# Nanobody variants against a glyoxalase family protein

Target, a glyoxalase family protein from Mycobacteriales: MGPFAVPDVDFGLGKLHHVGIVVPDSEAAVQHFEDLYGLPIRLLPESHYHCRIDGIAHSTVQRLGLSIDGPPHVELLREIPETSVWQPHSGVHHLGFVVDDLAAASAALARRGAPLWMGGLGDGRCPVGTAYHRDALGLTIELLDAETAARLASRLDDVR

Starting nanobody, numbered sequentially along the chain: EVQLVESGGGVVQPGGSLRLSCAASGFTLSRYIMYWYRQAAGIERELIASIFRSGDLFYVDSVKGRFTISRDNSENTMYLQMNSLRAEDTGLYYCAKSDIEDFDPGINPLDEAYWGQGTLVTVSS

Co-folded model of the target and the binder:
């Protein structure tokens, strides 16, 4: 009895949604991008990240910033010393892509040799909302659920 | 309508134990992520433990191995078993419920969270 689902070879990443950068001070980084590059970034409210990191549940507080222009966005993430995921990183921390079926895309990447590192915590073992995968090149790829991306875009528009 | 009532706080000596309860009404506790927070005098509330709908558990490092969160769905009640208590564990302990169930960046679920009144834990020699 073989698989009945669409084969993994039909899976592919689409357009780049964001480039993620982890910073120790979100407000200072926003000012840095404005002053040096003239690139406005909007900080969103703090949010609880309920996630699994290497299969272990974590609850932590993150604060995203997104460039007003985009996609693709520049995305700021606050350093979170308690976790291995949001540590200071030289240059780009991750590349983000929107997917329509996060669980299927995450499973496909894992089977192709890019294991799940961090995923949003839901009822089951599959990631919800978002998933970070690390690959053999040392890249971190974020798969972002389409509904989550849409809510994030709406929140960016609502700031004022 | 939604209510959370903490109980079980008290005065204990270092090394002692307490079991806190959070009785929930107006909602089914197991359908939400539930939290324990504590607040020491002059400090903002800090998350100490979470229990997820899946049954997964999270603890901050300062309480790992000493505190155990659990729930009893038939009683609609969450518990925090606190062992090996230290003076730094002194504070007001709250349970909390958020309407935000899953990963939802850009929203602070605590701004819309429901809180209990708190139960006081004092660890003194």

All structures and binding effects described here were computed, not measured.

## Round 1: S98->D and I107->F

Both changes lay in the nanobody's CDR3, where S98 had no steady partner and I107 rested against target R155. The variant was a far better predicted binder and became the baseline.

D98 just reached target H48 and H50, while F107 spread across target R151, L152 and R155. An acid near histidines and a broader hydrophobic surface could each have helped, but this round did not separate them.

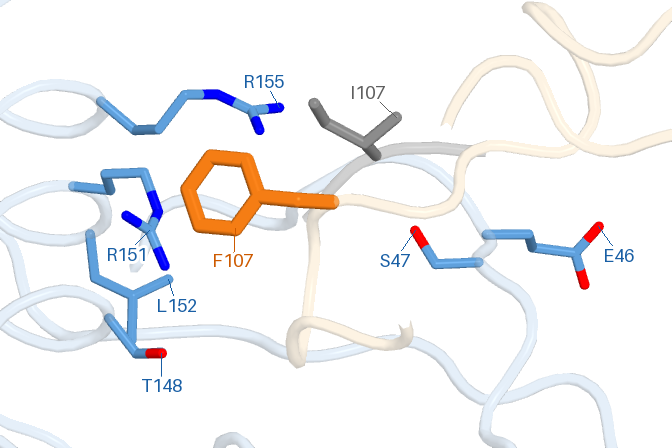
I107->F near target R151, L152 and R155, with the old side chain gray, the new one orange and target residues blue. Only one of the repeated predictions is pictured each time, with dashes for its possible hydrogen bonds; the text counts only contacts that most of the models share.

## Round 2: Y35->N and F52->Y

Y35 in CDR1 lay against target H48 and H50 and hydrogen-bonded to both; F52 in CDR2 touched target H50, A57 and L121. The result was a comparable predicted binder, so the baseline stood.

N35 only grazed the histidines, while Y52 kept the ring's contacts and added a hydrogen bond to target S59. A loss may have offset a gain, or neither mattered much.

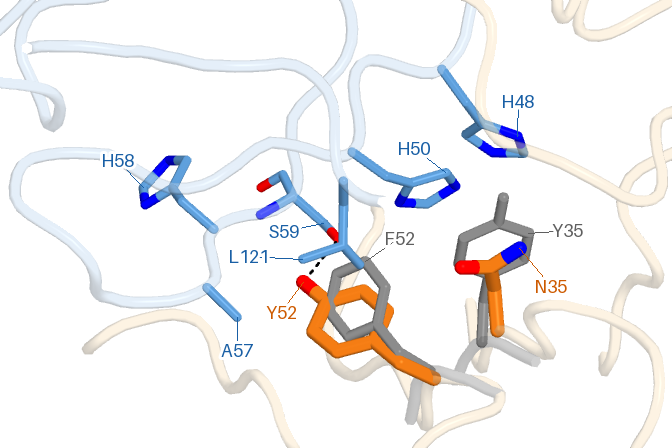
Y35->N and F52->Y near target H48, H50, S59 and L121.

## Round 3: L57->Y and L110->Y

L57 in CDR2 merely brushed target A57. L110 in CDR3 sat against target S47, H48 and V61, with a backbone hydrogen bond to target E46. The tyrosines gave a poorer predicted binder and were dropped.

Y57 remained peripheral, and Y110 touched only target E46, without the backbone bond. The ring probably fitted the leucine's site badly, though it was not tested alone.

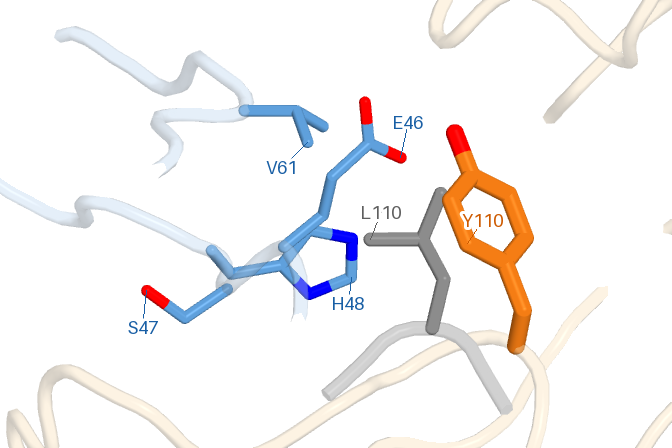
L110->Y beside target E46, S47, H48 and V61.

## Round 4: F58->Y and F107->Q

F58 in CDR2 lay on target H58 and S59, and F107 covered target R151, L152 and R155. This pair made a poorer predicted binder than the baseline.

Y58 kept the same neighbours, whereas Q107 retained only target R155. Lost hydrophobic coverage is a plausible cause, although the hydroxyl at 58 may also have cost something.

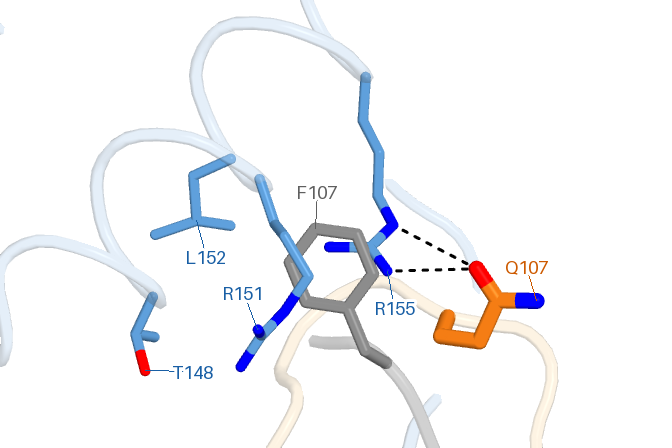
F107->Q near target R151, L152 and R155.

## Round 5: F58->L and P109->S

F58 contacted target H58 and S59, while P109 in CDR3 skimmed target P45, E46 and S47. Replacing both produced a far poorer predicted binder.

The complex could not be modelled reliably, leaving no new contacts to interpret. Removing the aromatic face or loosening CDR3 might have been responsible.

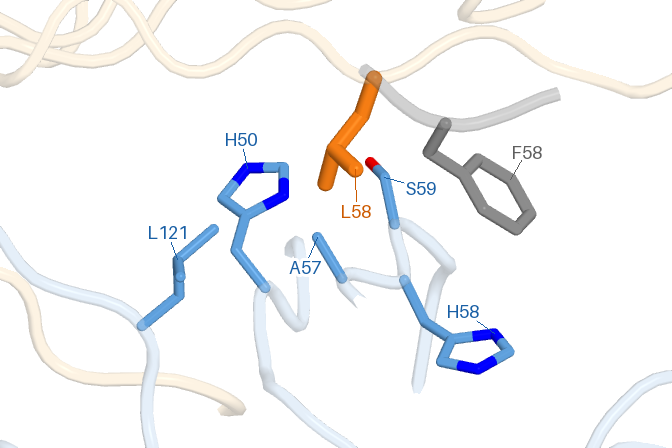
F58->L with target H58 and S59.

## Round 6: I33->M and D56->I

I33 in CDR1 leaned on target H50. D56 in CDR2 formed a salt bridge with target R52 and touched target A57. The variant was a far poorer predicted binder.

Its placement on the target was uncertain. Isoleucine cannot form the salt bridge, which offers one explanation, but the longer methionine may have contributed.

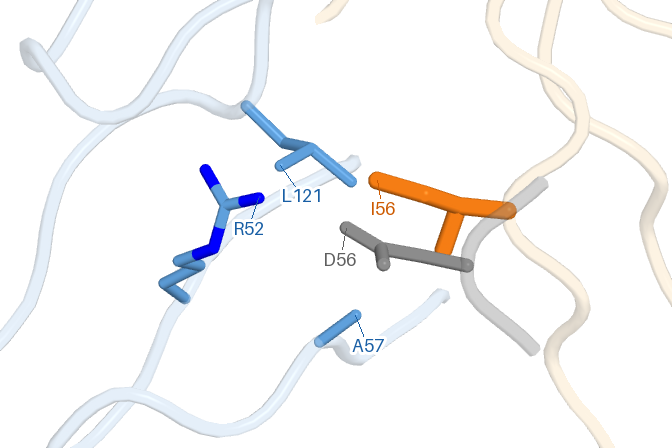
D56->I near target R52, A57 and L121.

## Round 7: Y35->R and F107->Y

In the baseline, Y35 engaged target H48 and H50, and F107 lay across target R151, L152 and R155. A far poorer predicted binder resulted from changing them.

The nanobody shifted, bringing R35 into a salt bridge with target E147 but also near the positive target R151. Y107 had no steady partner, and contacts from nanobody I33, Y37 and L47 were lost. Arginine may be ill suited to the histidine patch, though either change could have driven the move.

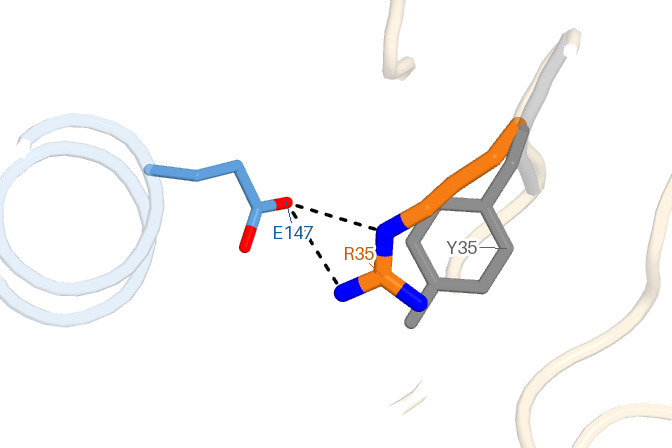
Y35->R near target E147, with the old binder laid onto the new pose.

## Round 8: I33->E and D56->M

These changes put a charge where I33 touched target H50 and removed one where D56 paired with target R52. They gave a far poorer predicted binder.

No dependable arrangement emerged. Losing the salt bridge and partly burying a carboxylate are both plausible penalties.

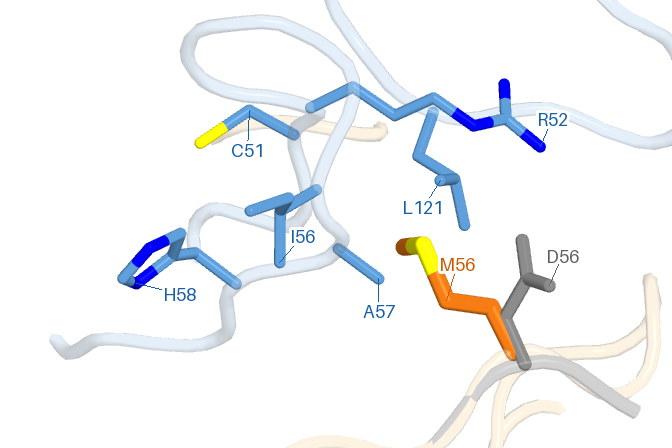
D56->M near target R52 and A57, with the variant laid onto the earlier design's pose.

## Round 9: S50->H and P105->E

S50 in CDR2 hydrogen-bonded to target S59, and P105 in CDR3 nestled against target G129, T130 and T148. The variant proved a far poorer predicted binder, leaving the round 1 design as the baseline.

Its binding geometry was unresolved. Both replacements were larger, so crowding at either site is possible, as is a cost from the added charge.

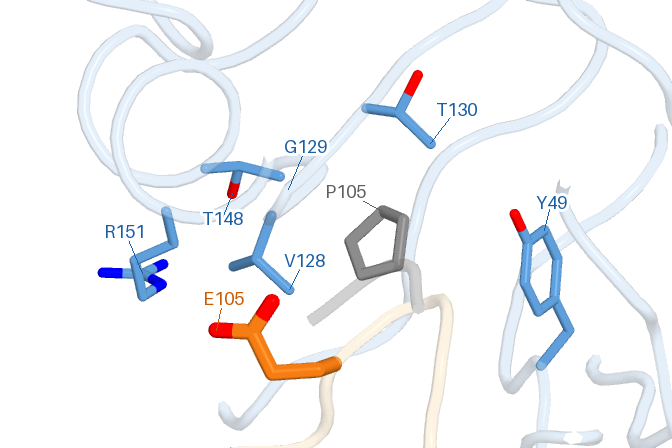
P105->E near target G129, T130 and T148, with the variant laid onto the earlier design's pose.

## Round 10: D56->E

D56, which paired with target R52 and touched target A57, was lengthened by a methylene. This gave a better predicted binder, and E56 was carried forward.

E56 kept the same partners, and nanobody D98 settled against target H48. The longer acid may have reached the arginine with less strain, but the contacts alone did not establish why it helped.

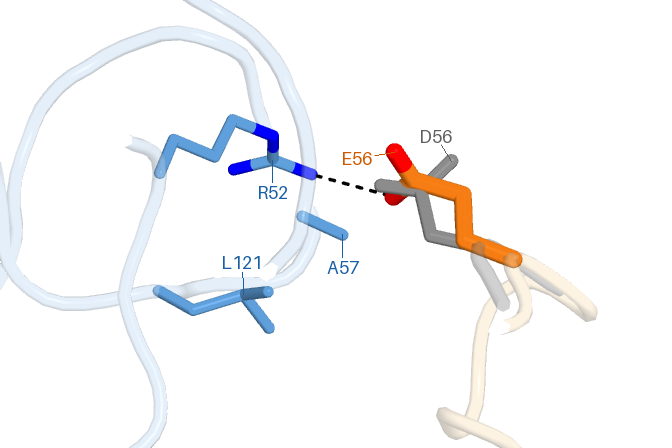
D56->E beside target R52, A57 and L121.

## Round 11: F52->Y and F58->Y

Each CDR2 ring gained a hydroxyl: F52, lying against target H50, A57 and L121, and F58, against target H58 and S59. The outcome was a far poorer predicted binder.

Y52 lost target A57 but hydrogen-bonded to target S59 and the H58 backbone, while Y58 bonded to the target's S59 backbone. These contacts did not explain so large a drop. Perhaps the new bonds failed to repay the cost of taking the hydroxyls out of water.

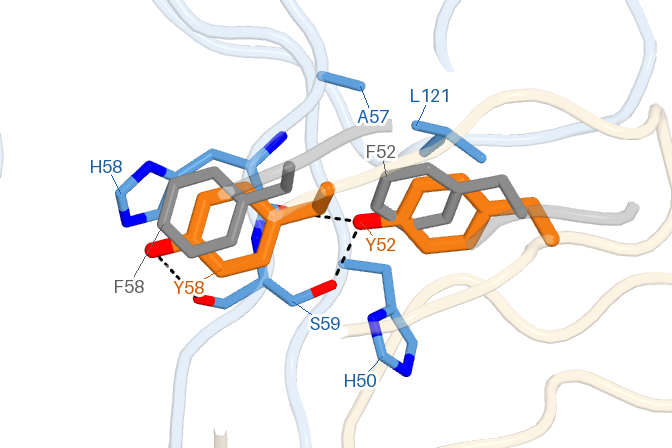
F52->Y and F58->Y near target H50, A57, H58 and S59.

## Round 12: D98->S

D98, by now resting on target H48 and hydrogen-bonding to it and target H50, reverted to serine. That alone made a far poorer predicted binder, so D98 stayed.

S98 found no lasting contact, and the nanobody moved on the target. This isolated the value of the aspartate, which probably anchored CDR3 to the histidines.

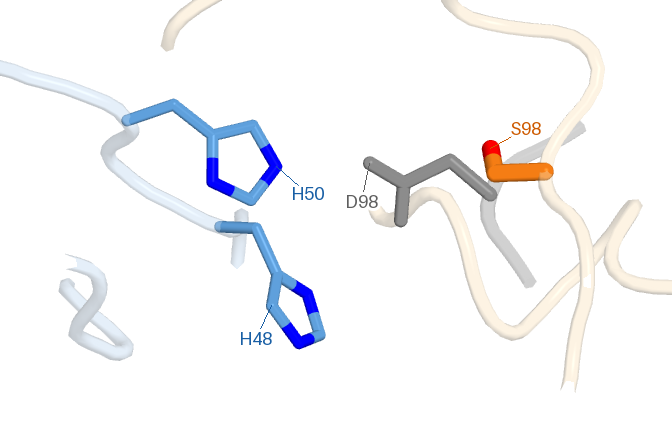
D98->S beside target H48 and H50.

## Round 13: I100->R and P105->G

Within CDR3, I100 had no steady partner, while P105 lay against target Y49, G129 and T130. The variant was a better predicted binder, and both changes entered the baseline.

The local contacts gave no obvious reason: R100 approached the like-charged target R151, and G105 made only glancing contacts. Elsewhere, nanobody F107 gained target Y49 and Q62, and framework L47 traded target T60 for V61. A more flexible loop may have let F107 reseat, but neither change can take the credit alone.

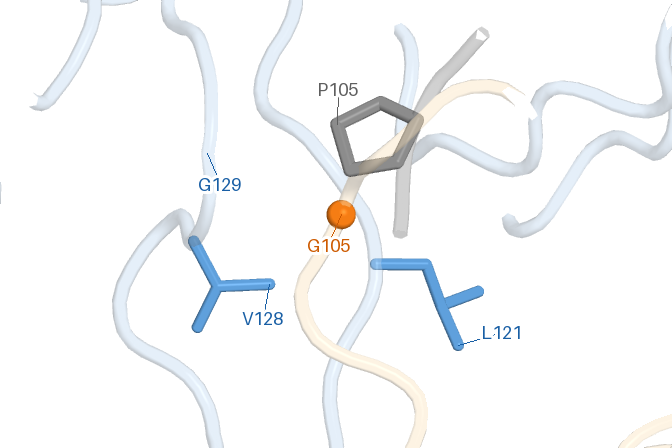
P105->G near target L121, V128 and G129, with the old binder laid onto the new pose.

## Round 14: L57->T and F103->I

L57 in CDR2 made no persistent contact, and F103 in CDR3 touched target H50 and L121. Together the changes yielded a better predicted binder, which became the baseline.

T57 also lacked a partner, I103 met target G122, and nanobody D98 regained the close fit against target H48 lost in round 13. A smaller residue at 103 may have eased that fit, or threonine may have suited an exposed position better.

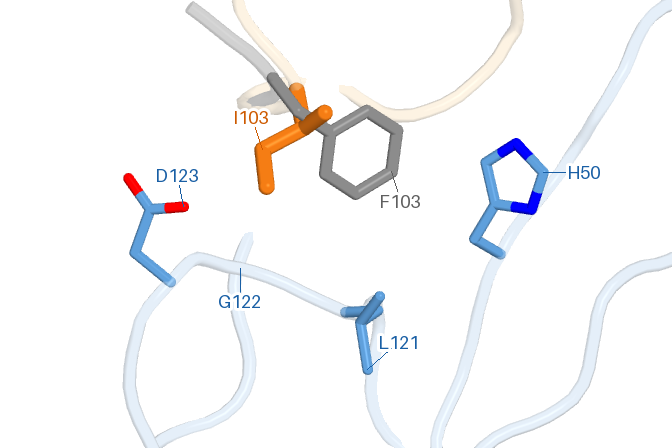
F103->I near target H50, L121 and G122.

## Round 15: G105->A and L110->R

G105 lightly touched target G129 and R151. L110 fitted among target E46, S47, H48 and V61, sharing a backbone hydrogen bond with that glutamate. This variant was a poorer predicted binder and was set aside.

A105 reached target Y49, and R110 kept the backbone bond while adding a salt bridge to target E46. However, R110 lost target S47, and nanobody D98 no longer lay snugly on target H48. Disturbed fit may have outweighed the new charge pair.

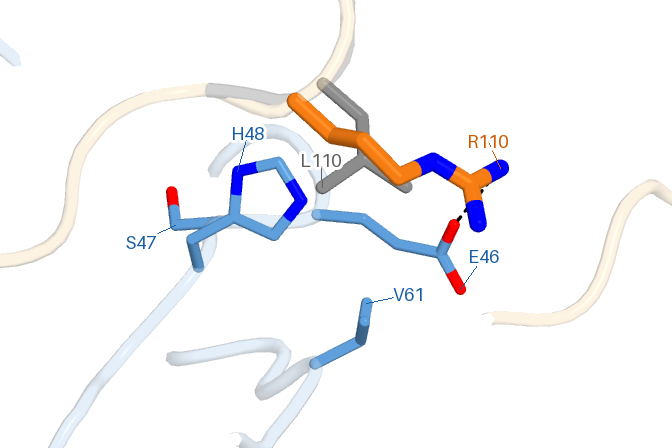
L110->R beside target E46, S47, H48 and V61.

## Round 16: L110->H

Here L110 was changed alone, in its site among target E46, S47, H48 and V61. Histidine gave a far poorer predicted binder.

H110 held no steady contact, and nanobody D98 lost both its hydrogen bond and its close fit to target H48. The site seemed to favor an aliphatic shape over a polar ring, consistent with round 3.

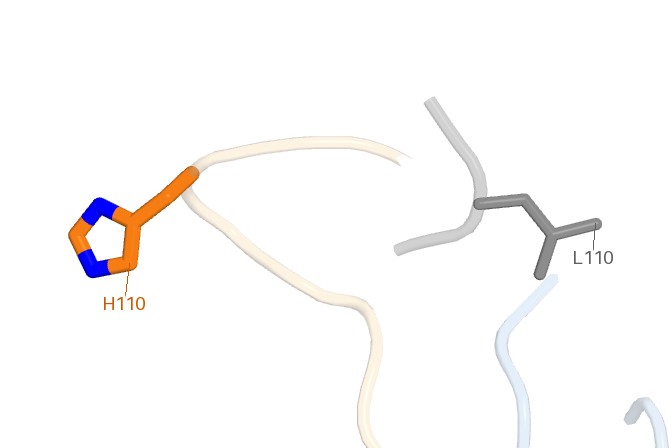
L110->H, with the old binder laid onto the new pose and no target residue close enough to draw.

## Round 17: E56->V

Valine replaced E56, the CDR2 partner of target R52. The design became a far poorer predicted binder, so the glutamate remained.

V56 only brushed target A57, and the salt bridge was gone. Nanobody F52 also drew away from target A57, and D98 loosened against target H48. This single change supported the need for an acid at 56, which rounds 6 and 8 had only suggested.

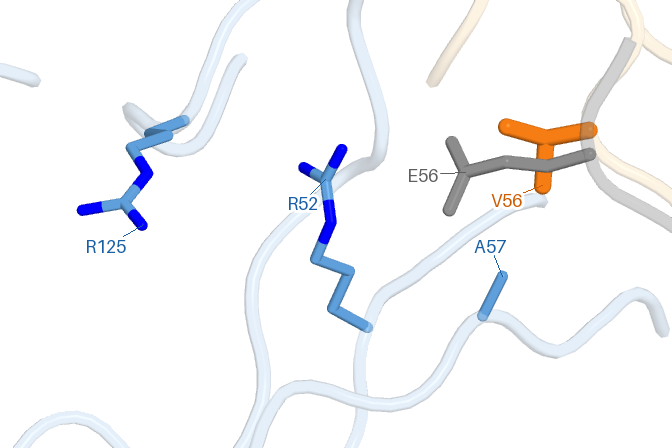
E56->V near target R52, A57 and R125.

## Round 18: Y35->R and F52->Y

Y35 still hydrogen-bonded to target H48 and H50, and F52 lay against target H50, A57 and L121. The pair of changes gave a far poorer predicted binder, and the baseline held.

The nanobody could not be placed with confidence. Since Y52 had been tolerated alongside N35, arginine was the likelier cause, although that comparison came from an earlier baseline.

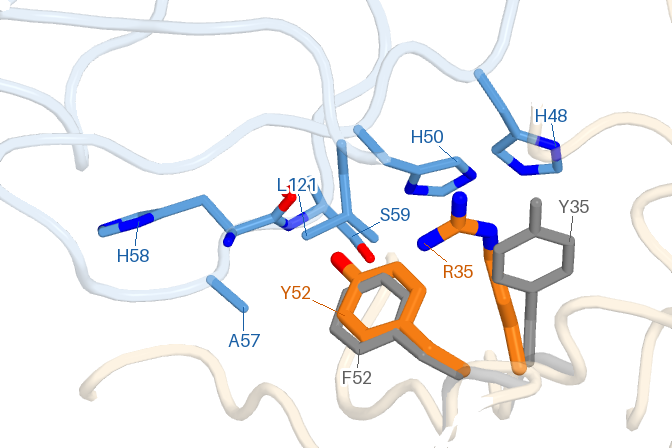
Y35->R and F52->Y near target H48, H50, A57 and L121, with the variant laid onto the earlier design's pose.

## The resulting design

The best design came from round 14 and was a far better predicted binder than the start, with a confidently modelled interface. It carried D56->E, L57->T, S98->D, I100->R, F103->I, P105->G and I107->F.

Final sequence: EVQLVESGGGVVQPGGSLRLSCAASGFTLSRYIMYWYRQAAGIERELIASIFRSGETFYVDSVKGRFTISRDNSENTMYLQMNSLRAEDTGLYYCAKDDREDIDGGFNPLDEAYWGQGTLVTVSS

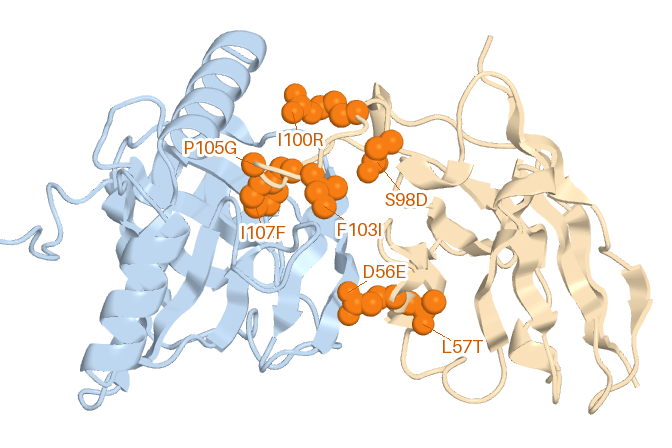
The whole final complex, with the target pale blue, the binder pale orange and side chains that differ from the start as orange spheres.

## What this target wants from a binder

The predictions favored a nanobody gathered around target H48 and H50, with D98, Y35 and framework Y37 supplying hydrogen bonds and I33 and F52 supplying hydrophobic surface. Single changes gave the firmest preferences: aspartate over serine at 98, an acid at 56 facing target R52, preferably glutamate, and leucine over histidine at 110, along target E46 to H48 and V61.

Paired changes gave more tentative ones. They favored phenylalanine at nanobody positions 52 and 58, and a small S50 bonded to target S59. In CDR3 they favored F107, which ended against target S47, Y49, Q62 and L64. G105 helped in company with R100, and I103 with the CDR2 residue T57.

The predictions argued against hydrophobic residues at nanobody position 56, polar rings or arginine at 110, arginine at 35, and tyrosine at 52 and 58 together. Extra hydrogen bonds or salt bridges did not reliably improve predicted binding, and preserving the fit around the target's histidines appeared to matter more.